A binder for this site on the DUF3572 domain-containing protein from Jannaschia has to cover a chemically mixed, largely helical surface. Nonpolar side chains that gain from burial lie among acids, amides and arginines that are costly to strip of water without a polar partner. Structures here are computed rather than measured, and every verdict on binding comes from a prediction of interface quality.

Target sequence: MKQDDAEVIALNALAWIAGADLLDTFQSSTGVDRDTIRQAAQDPELLGAVLDFVMMDDDWVQGVCRAQSLRHETFLAARAALPGGQSPHWT

Starting design, an 86-residue minibinder: SESEREFFRAIASGDLSEEEKKAALRRFLRENGNSSLEEAVEEIRSLSSIGMLIVAKFIIYYKRRGIDPPEGFRAAASLARAIDEQ

This is the structural model for those sequences.
């Protein structure tokens, strides 16, 4: 998956977070402020953190995937394509 | 069309000024003939450079996947507006 595609998936996930009224929770969990969120489109590391946040709750992953018509594997591929999501050394 | 792909690629690259991005979006929407998209473009006129970049990325993504741009455009505009209202 290209990073450009993963960035859009993560931006959609951020939109889902805002629509689900989870933006305050996201800020508390990640420590980012609203100014940092405004720069999300220019910050692939932040977009990776958006997906990490979503993965904290299986219901959130399901909601994001349903909203974008994504398979779970595609969601995981998007995380891997963003900074900090390189293939872990897990087998 | 090839001109549409070239246009979306240029927008996504971030090489365009705000004025160039707005003009390109208006031209694309005119070519695709959707009045609700034209209204969305006028609303986007008040968005920051980051908001325009978000919209451009979404349009490229949906176009690449063959998904109808109006739906993705609304989602992108809503996100950009929510962020700008901080």
């Amino acid at each position: 998956m290209k990073q450009d595609d993963a960035e859009v998936i993560a931006l959609n996930a951020l939109a889902w977070i805002a629509g689900a009224d989870l933006l305050d929770t996201f800020q508390s969990s990640t420590g980012v402020d609203r100014d940092t969120i405004r720069q999300a489109a220019q910050d692939p590391e932040l977009l990776g953190a958006v997906l990490d946040f979503v993965m904290m709750d299986d219901d959130w992953v399901q909601g994001v995937c349903r909203a974008q018509s994504l398979r779970h594997e595609t969601f995981l591929a998007a995380r891997a394509a963003l900074p900090g999501g390189q293939s872990p050394h897990w087998t | 069309s090839e001109s549409e792909r070239e246009f979306f690629r240029a927008i996504a690259s971030g090489d365009l000024s705000e004025e160039e991005k707005k003009a390109a979006l208006r031209r694309f929407l005119r070519e695709n003939g959707n009045s609700s998209l034209e209204e969305a473009v006028e609303e986007i006129r008040s968005l920051s450079s980051i908001g325009m970049l978000i919209v451009a990325k979404f349009i490229i993504y949906y176009k690449r996947r063959g998904i109808d741009p109006p739906e993705g455009f609304r989602a992108a505009a809503s996100l950009a507006r929510a962020i700008d209202e901080q």

In the starting model, binder helix 4 lies against the target's D5 to N12 stretch and its Q39 to Q42 segment, while helix 5 reaches target L11, L14, A15 and R38. Every swap is made in the binder and compared with the incumbent, the best design so far.

## Variant 1: Y62S

Y62, in helix 4, only grazes target N12. By the model's reckoning, the Y62S variant is a weaker binder than the incumbent, and it is dropped. No reliable pose emerges. So faint a contact hardly explains this, and the ring may instead support the binder's own packing.

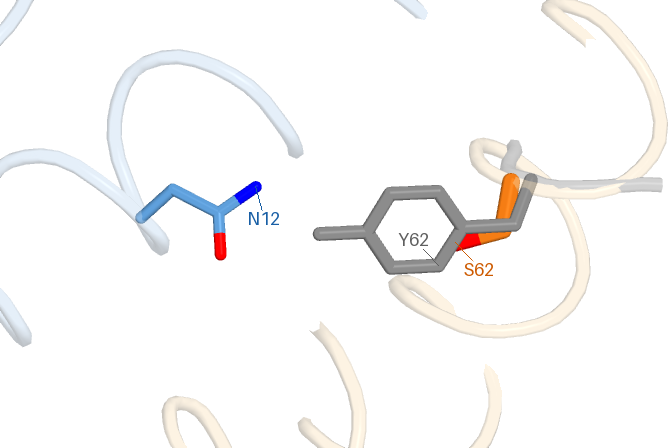
Y62S beside target N12, with the old side chain gray, the new one orange and target residues blue, as in all close-ups. Only one of the repeated predictions is pictured each time, with dashes for its possible hydrogen bonds; the text goes by what most predictions agree on, which may be fewer bonds.

## Variant 2: L79V

L79, in helix 5, rests on target L11, L14 and A15. For the L79V variant, binding probably improves, and it becomes the incumbent. V79 keeps only A15, but binder I83 now reaches L11 and L14, suggesting that the shorter side chain lets the helix settle differently. The gain comes although binder Q86 loses a hydrogen bond to target R34 and binder E4 approaches the like-charged target D4.

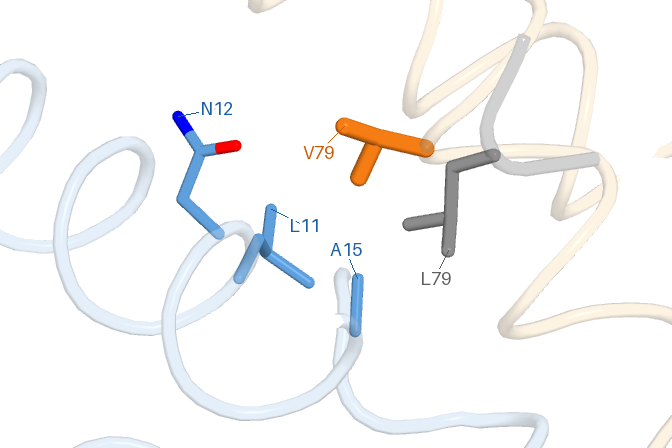
L79V with target L11, N12 and A15.

## Variant 3: Y62H

Histidine now replaces the tyrosine that brushes target N12. Introduced into this binder, Y62H is a large predicted setback and is discarded. Again the complex cannot be placed with confidence. A smaller, more polar ring apparently cannot do the tyrosine's job, whatever that is.

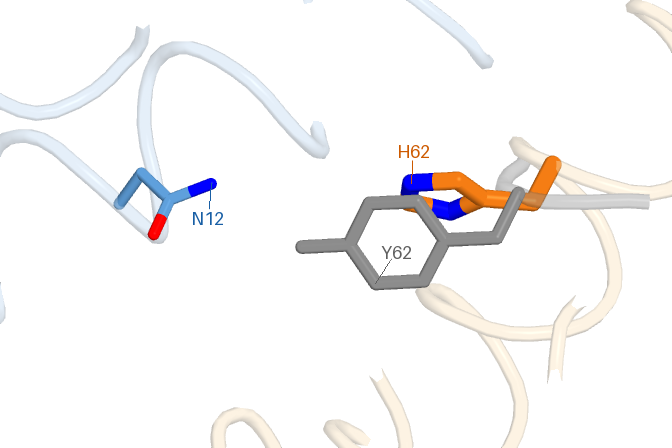
Y62H near target N12.

## Variant 4: F8E, I50D and A82I

F8 in helix 1 has no steady target contact, I50 in helix 4 leans on target Q39 and Q42, and A82 in helix 5 skims target A15. Predicted affinity following these swaps turns out higher, and all three are kept.

D50 stays against Q39 and hydrogen-bonds to Q42, I82 packs on A15, and E8 still has no lasting partner. Elsewhere, binder S13 gains a backbone hydrogen bond to target K2, K21 a salt bridge to target D4, and V79 a contact with target N12, while E4 moves clear of D4. A carboxylate among amides and a larger hydrophobe against alanine both make chemical sense, but neither can be credited alone.

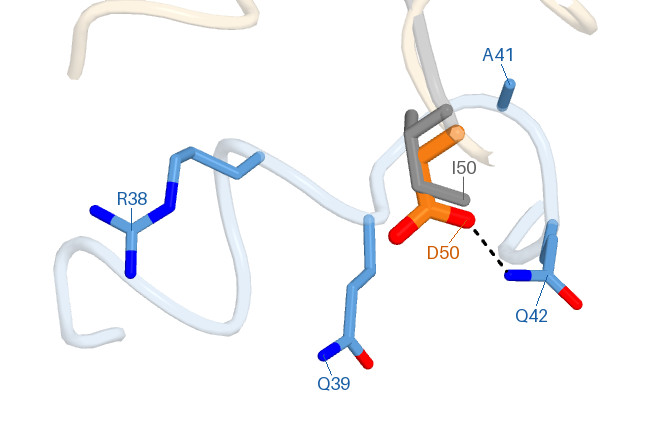
I50D amid target R38, Q39, A41 and Q42.

## Variant 5: Y61F, R64H and Q86H

In helix 4, Y61 lies on target D5 and V8, and R64 forms a salt bridge with D5. The terminal Q86 touches target L23 and I37 and hydrogen-bonds to R34 and, through backbone, R38. The model rates this variant a far weaker binder than the incumbent, which stands.

The pose shifts, putting F61 against target E7, V8, L11 and A41. H64 has no steady partner, and H86 hydrogen-bonds to target D24 and, through backbone, R34. Losing both the hydroxyl and the positive charge near D5 may loosen that end, though the swaps cannot be separated.

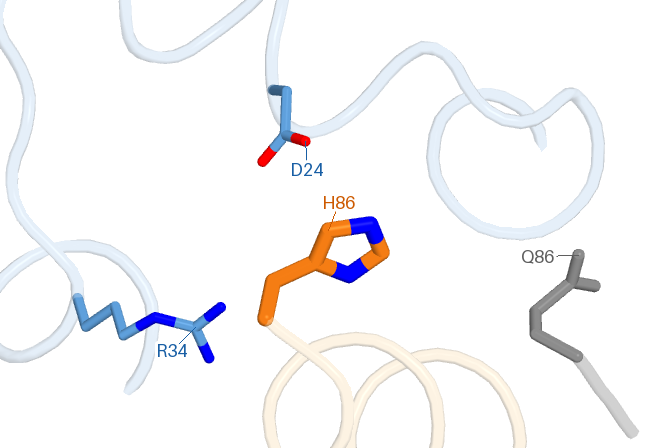
Q86H with target D24 and R34.

## Variant 6: S13E, D50T and R64Y

S13, in helix 1, makes a backbone hydrogen bond to target K2, D50 engages target Q39 and Q42, and R64 pairs with target D5. For this variant, binding probably persists about unchanged, so the incumbent stays. T50 preserves the hydrogen bond to Q42, while E13 and Y64 make no steady contact and binder K21 loses its salt bridge. These peripheral links seem dispensable, perhaps because water competes well for exposed charges.

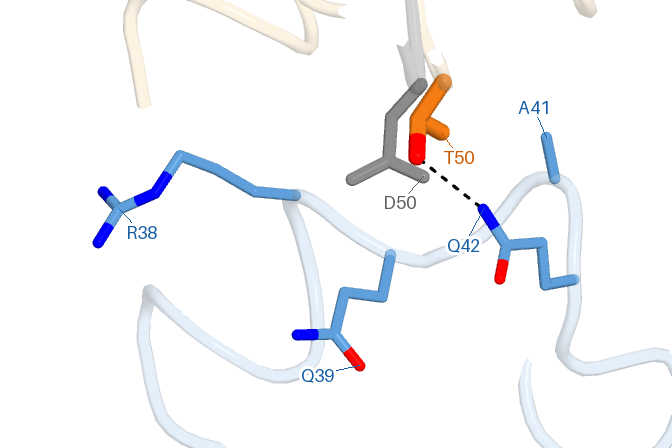
D50T amid target R38, Q39, A41 and Q42.

## Variant 7: I54W, Y61W and I82F

I54, in helix 4, sits on target L11 and A41, Y61 on target D5 and V8, and I82 on target A15. Introduced together, the swaps are a severe setback for modelled binding and are set aside. The model finds no dependable arrangement. Three bulkier side chains may overfill the interface, but no single one can be blamed.

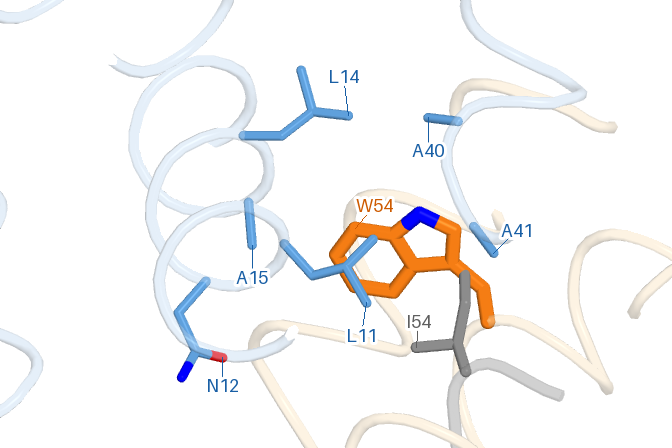
I54W with surrounding target residues, including L11, A15 and A41.

## Variant 8: Y61L

This swap alone replaces the ring covering target D5 and V8. Computed affinity following Y61L turns out much lower, and the tyrosine stays. No convincing pose remains. Leucine is hydrophobic, but it lacks the flat face and polar tip that plausibly suit a valine next to an aspartate.

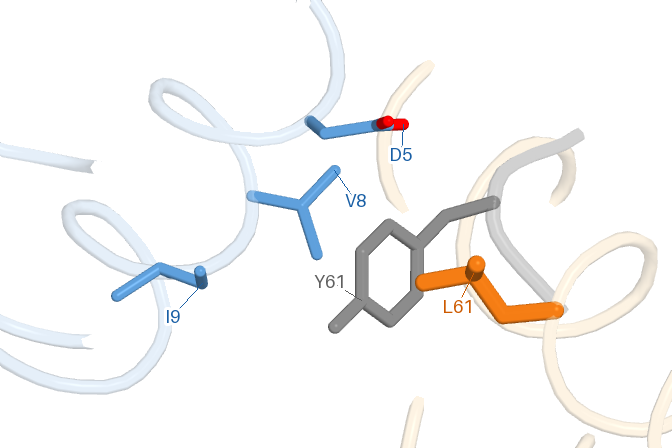
Y61L with target D5, V8 and I9.

## Variant 9: S13L, F58Y and Y62Q

S13 has its backbone bond to target K2, F58 in helix 4 covers target V8, L11 and N12, and Y62 just reaches N12. By the model's reckoning, this variant binds far more weakly than the incumbent, and it is dropped.

The binder docks differently, with Y58 on target A41, Q62 grazing target E7 and L13 lacking a steady contact. A hydroxyl may be unwelcome on the nonpolar patch under F58, but replacing Y62 has already proved damaging by itself.

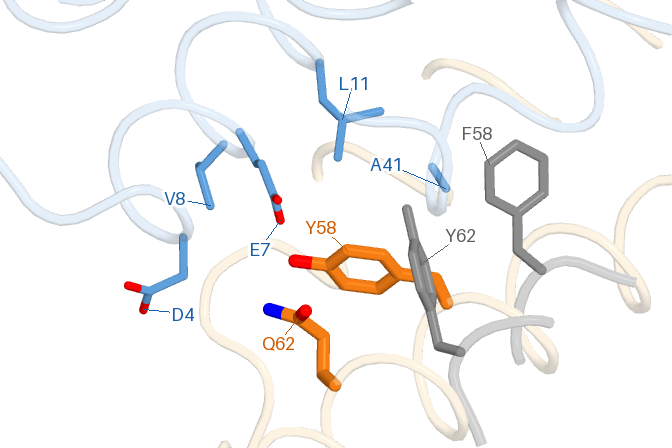
F58Y and Y62Q with target D4, E7, V8, L11 and A41.

## Variant 10: L53I

L53, in helix 4, rests against target A41. For the L53I variant, binding probably deteriorates, so leucine is retained. I53 contacts target Q42 instead, and binder S13, K21 and V79 lose their links to target K2, D4 and N12. Branching closer to the backbone may nudge the whole binder out of register.

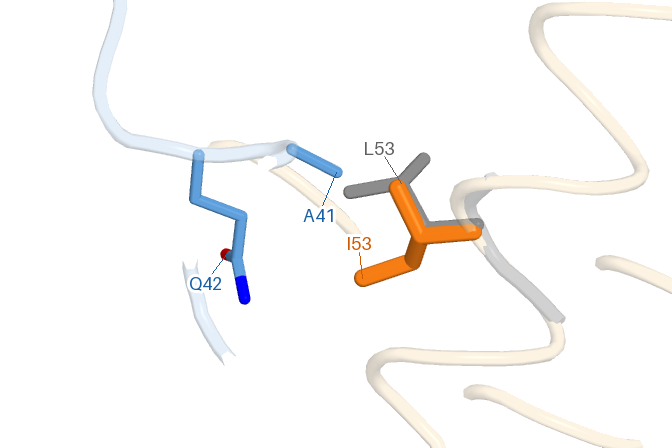
L53I beside target A41 and Q42.

## Variant 11: Y61K

Lysine takes the place of the tyrosine over target D5 and V8. In this binder, Y61K is predicted to be a major setback, and it is not kept. The docking becomes uncertain. Although lysine could in principle pair with D5, the result suggests, as with leucine, that the ring's broad surface matters more.

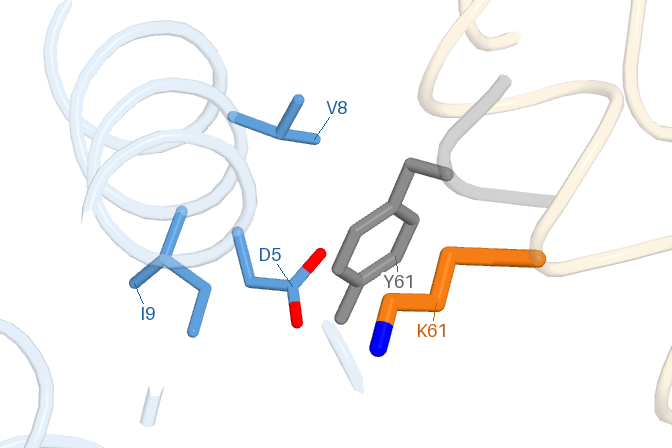
Y61K with target D5, V8 and I9.

## Variant 12: L53T, F58Y and R64Y

L53 touches target A41, F58 spans target V8, L11 and N12, and R64 pairs with target D5. Expected affinity following these swaps turns out far lower, leaving the incumbent in place. There is no trustworthy pose. R64Y was tolerated in variant 6, so suspicion falls on the hydroxyls added at the nonpolar positions 53 and 58.

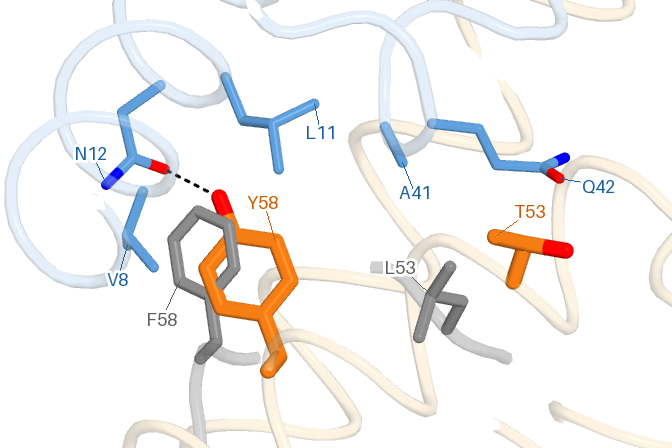
F58Y and L53T with target V8, L11, N12, A41 and Q42.

## Variant 13: S13Q, I54L and R64Q

S13 bonds to target K2, I54 packs against target L11 and A41, and R64 bridges to target D5. The model makes this variant a much weaker binder than the incumbent, and it is discarded. No clear binding mode results. Since positions 13 and 64 accepted other swaps in variant 6, the altered branching at 54 is a plausible but unproven cause.

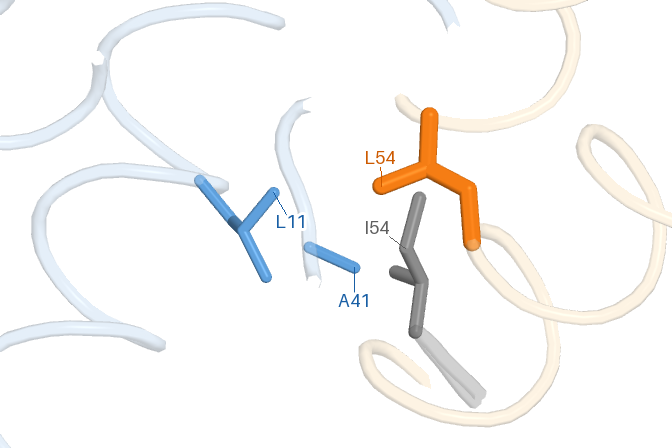
I54L next to target L11 and A41.

## Variant 14: L53M and I83Y

L53 meets target A41, and I83 in helix 5 meets target L11 and L14. For this pair, binding probably deteriorates sharply, and neither swap is kept. The model cannot settle on a pose. Tyrosine may be too large for the space by the two leucines, although methionine at 53 could also contribute.

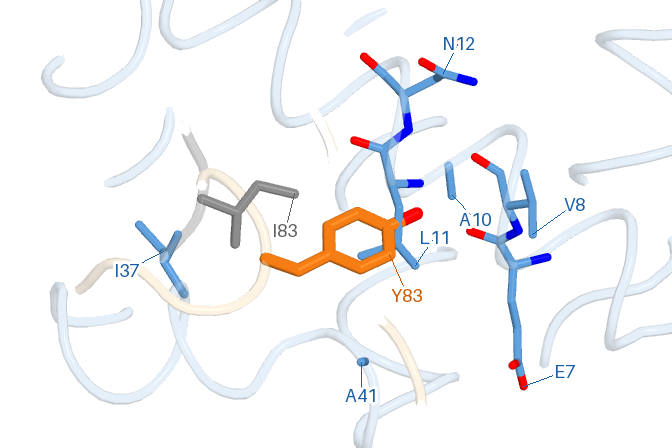
I83Y with nearby target residues, including V8, L11 and I37.

## Variant 15: I54V, A75Q and D84A

I54 lies on target L11 and A41. In helix 5, A75 has no steady target contact and D84 barely reaches target R38. Introduced together, the swaps are a predicted improvement, and the variant becomes the incumbent.

The new side chains only brush the target: V54 at A41, Q75 at N12 and A84 at R38. Binder D50 gains contact with R38 and L53 with target Q42, while the S13 and K21 links and V79's contact with N12 disappear, and E4 returns near target D4. Reduced bulk may allow a better seating, but the contacts offer no clear explanation.

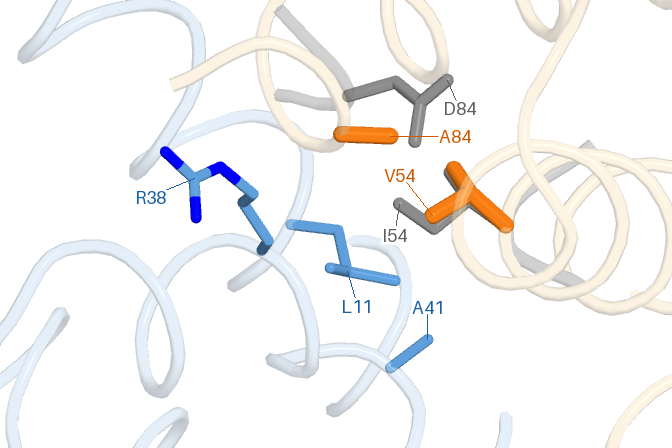
I54V and D84A with target L11, R38 and A41.

## Variant 16: L53F, Q75L and V79L

L53 now rests on target Q42, Q75 skims target N12, and V79 sits on target A15. Modelled affinity following these swaps turns out much lower, so none is adopted. F53 keeps Q42, L75 has no steady contact, and L79 only grazes N12 and A15, while binder I83 picks up A15. This fits the earlier preference for valine at 79, though the other swaps may share the cost.

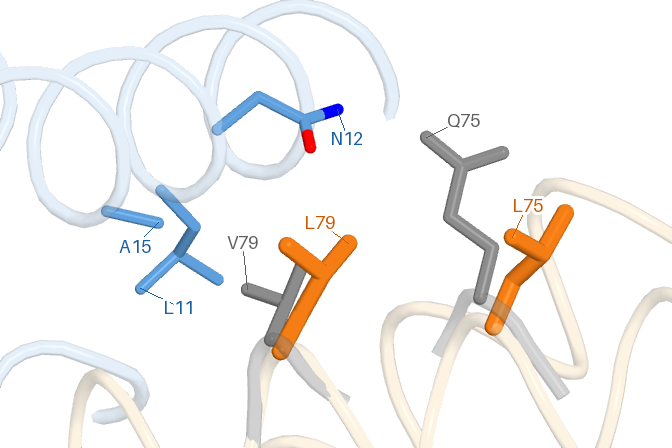
V79L and Q75L with target L11, N12 and A15.

## Variant 17: E4Q and A12L

In helix 1, E4 lies close to the like charges of target D4 and E7, while A12 has no steady target contact. By the model's reckoning, this variant is a far stronger binder than the incumbent, and both swaps are kept. Q4 lightly touches D4, L12 grazes target Q42, and binder L53 loses its contact with Q42. Relief of charge repulsion is the likeliest reason, though A12L is not tested separately.

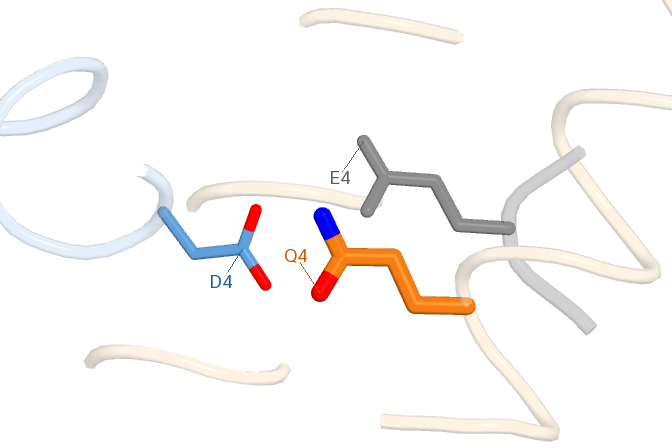
E4Q near target D4.

## The resulting design

Variant 17 is the best design overall, with a confidently modelled interface and far better predicted binding than the start. It carries E4Q, F8E, A12L, I50D, I54V, A75Q, L79V, A82I and D84A.

Final sequence: SESQREFERAILSGDLSEEEKKAALRRFLRENGNSSLEEAVEEIRSLSSDGMLVVAKFIIYYKRRGIDPPEGFRQAASVARIIAEQ

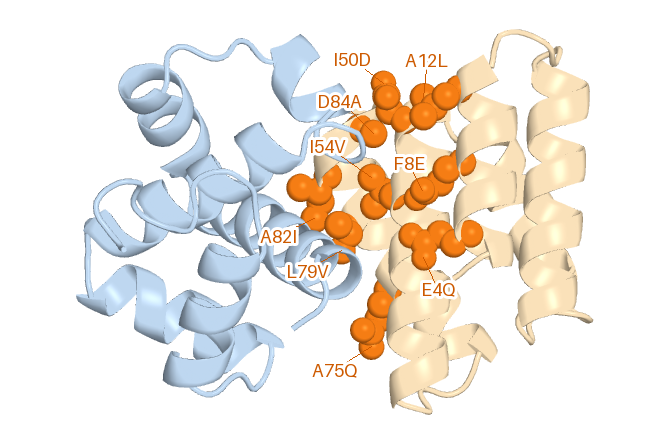
The final complex, with the target pale blue, the binder pale orange and side chains that differ from the start as orange spheres.

The predictions favor an aromatic centre on binder helix 4, with F58 over target V8, L11 and N12 and Y61 over target D5 and V8. Helix 5 adds compact branched hydrophobes, with V79 and I82 on target A15 and I83 on target L11, L14 and I37. Around them, binder K57 pairs with target E7, R64 forms an apparently replaceable salt bridge with target D5, and a small polar residue at 50 hydrogen-bonds to target Q42. Binder I82, I83 and Q86 make backbone hydrogen bonds to target R34, and Q86 another to R38.

The models also favor keeping binder Y62 and L53 despite their sparse contacts, and disfavor leucine or lysine at 61. On evidence from combined swaps only, they argue against a hydroxyl at 58, extra bulk at 54 or 83, and an acidic side chain facing the target's D4 and E7.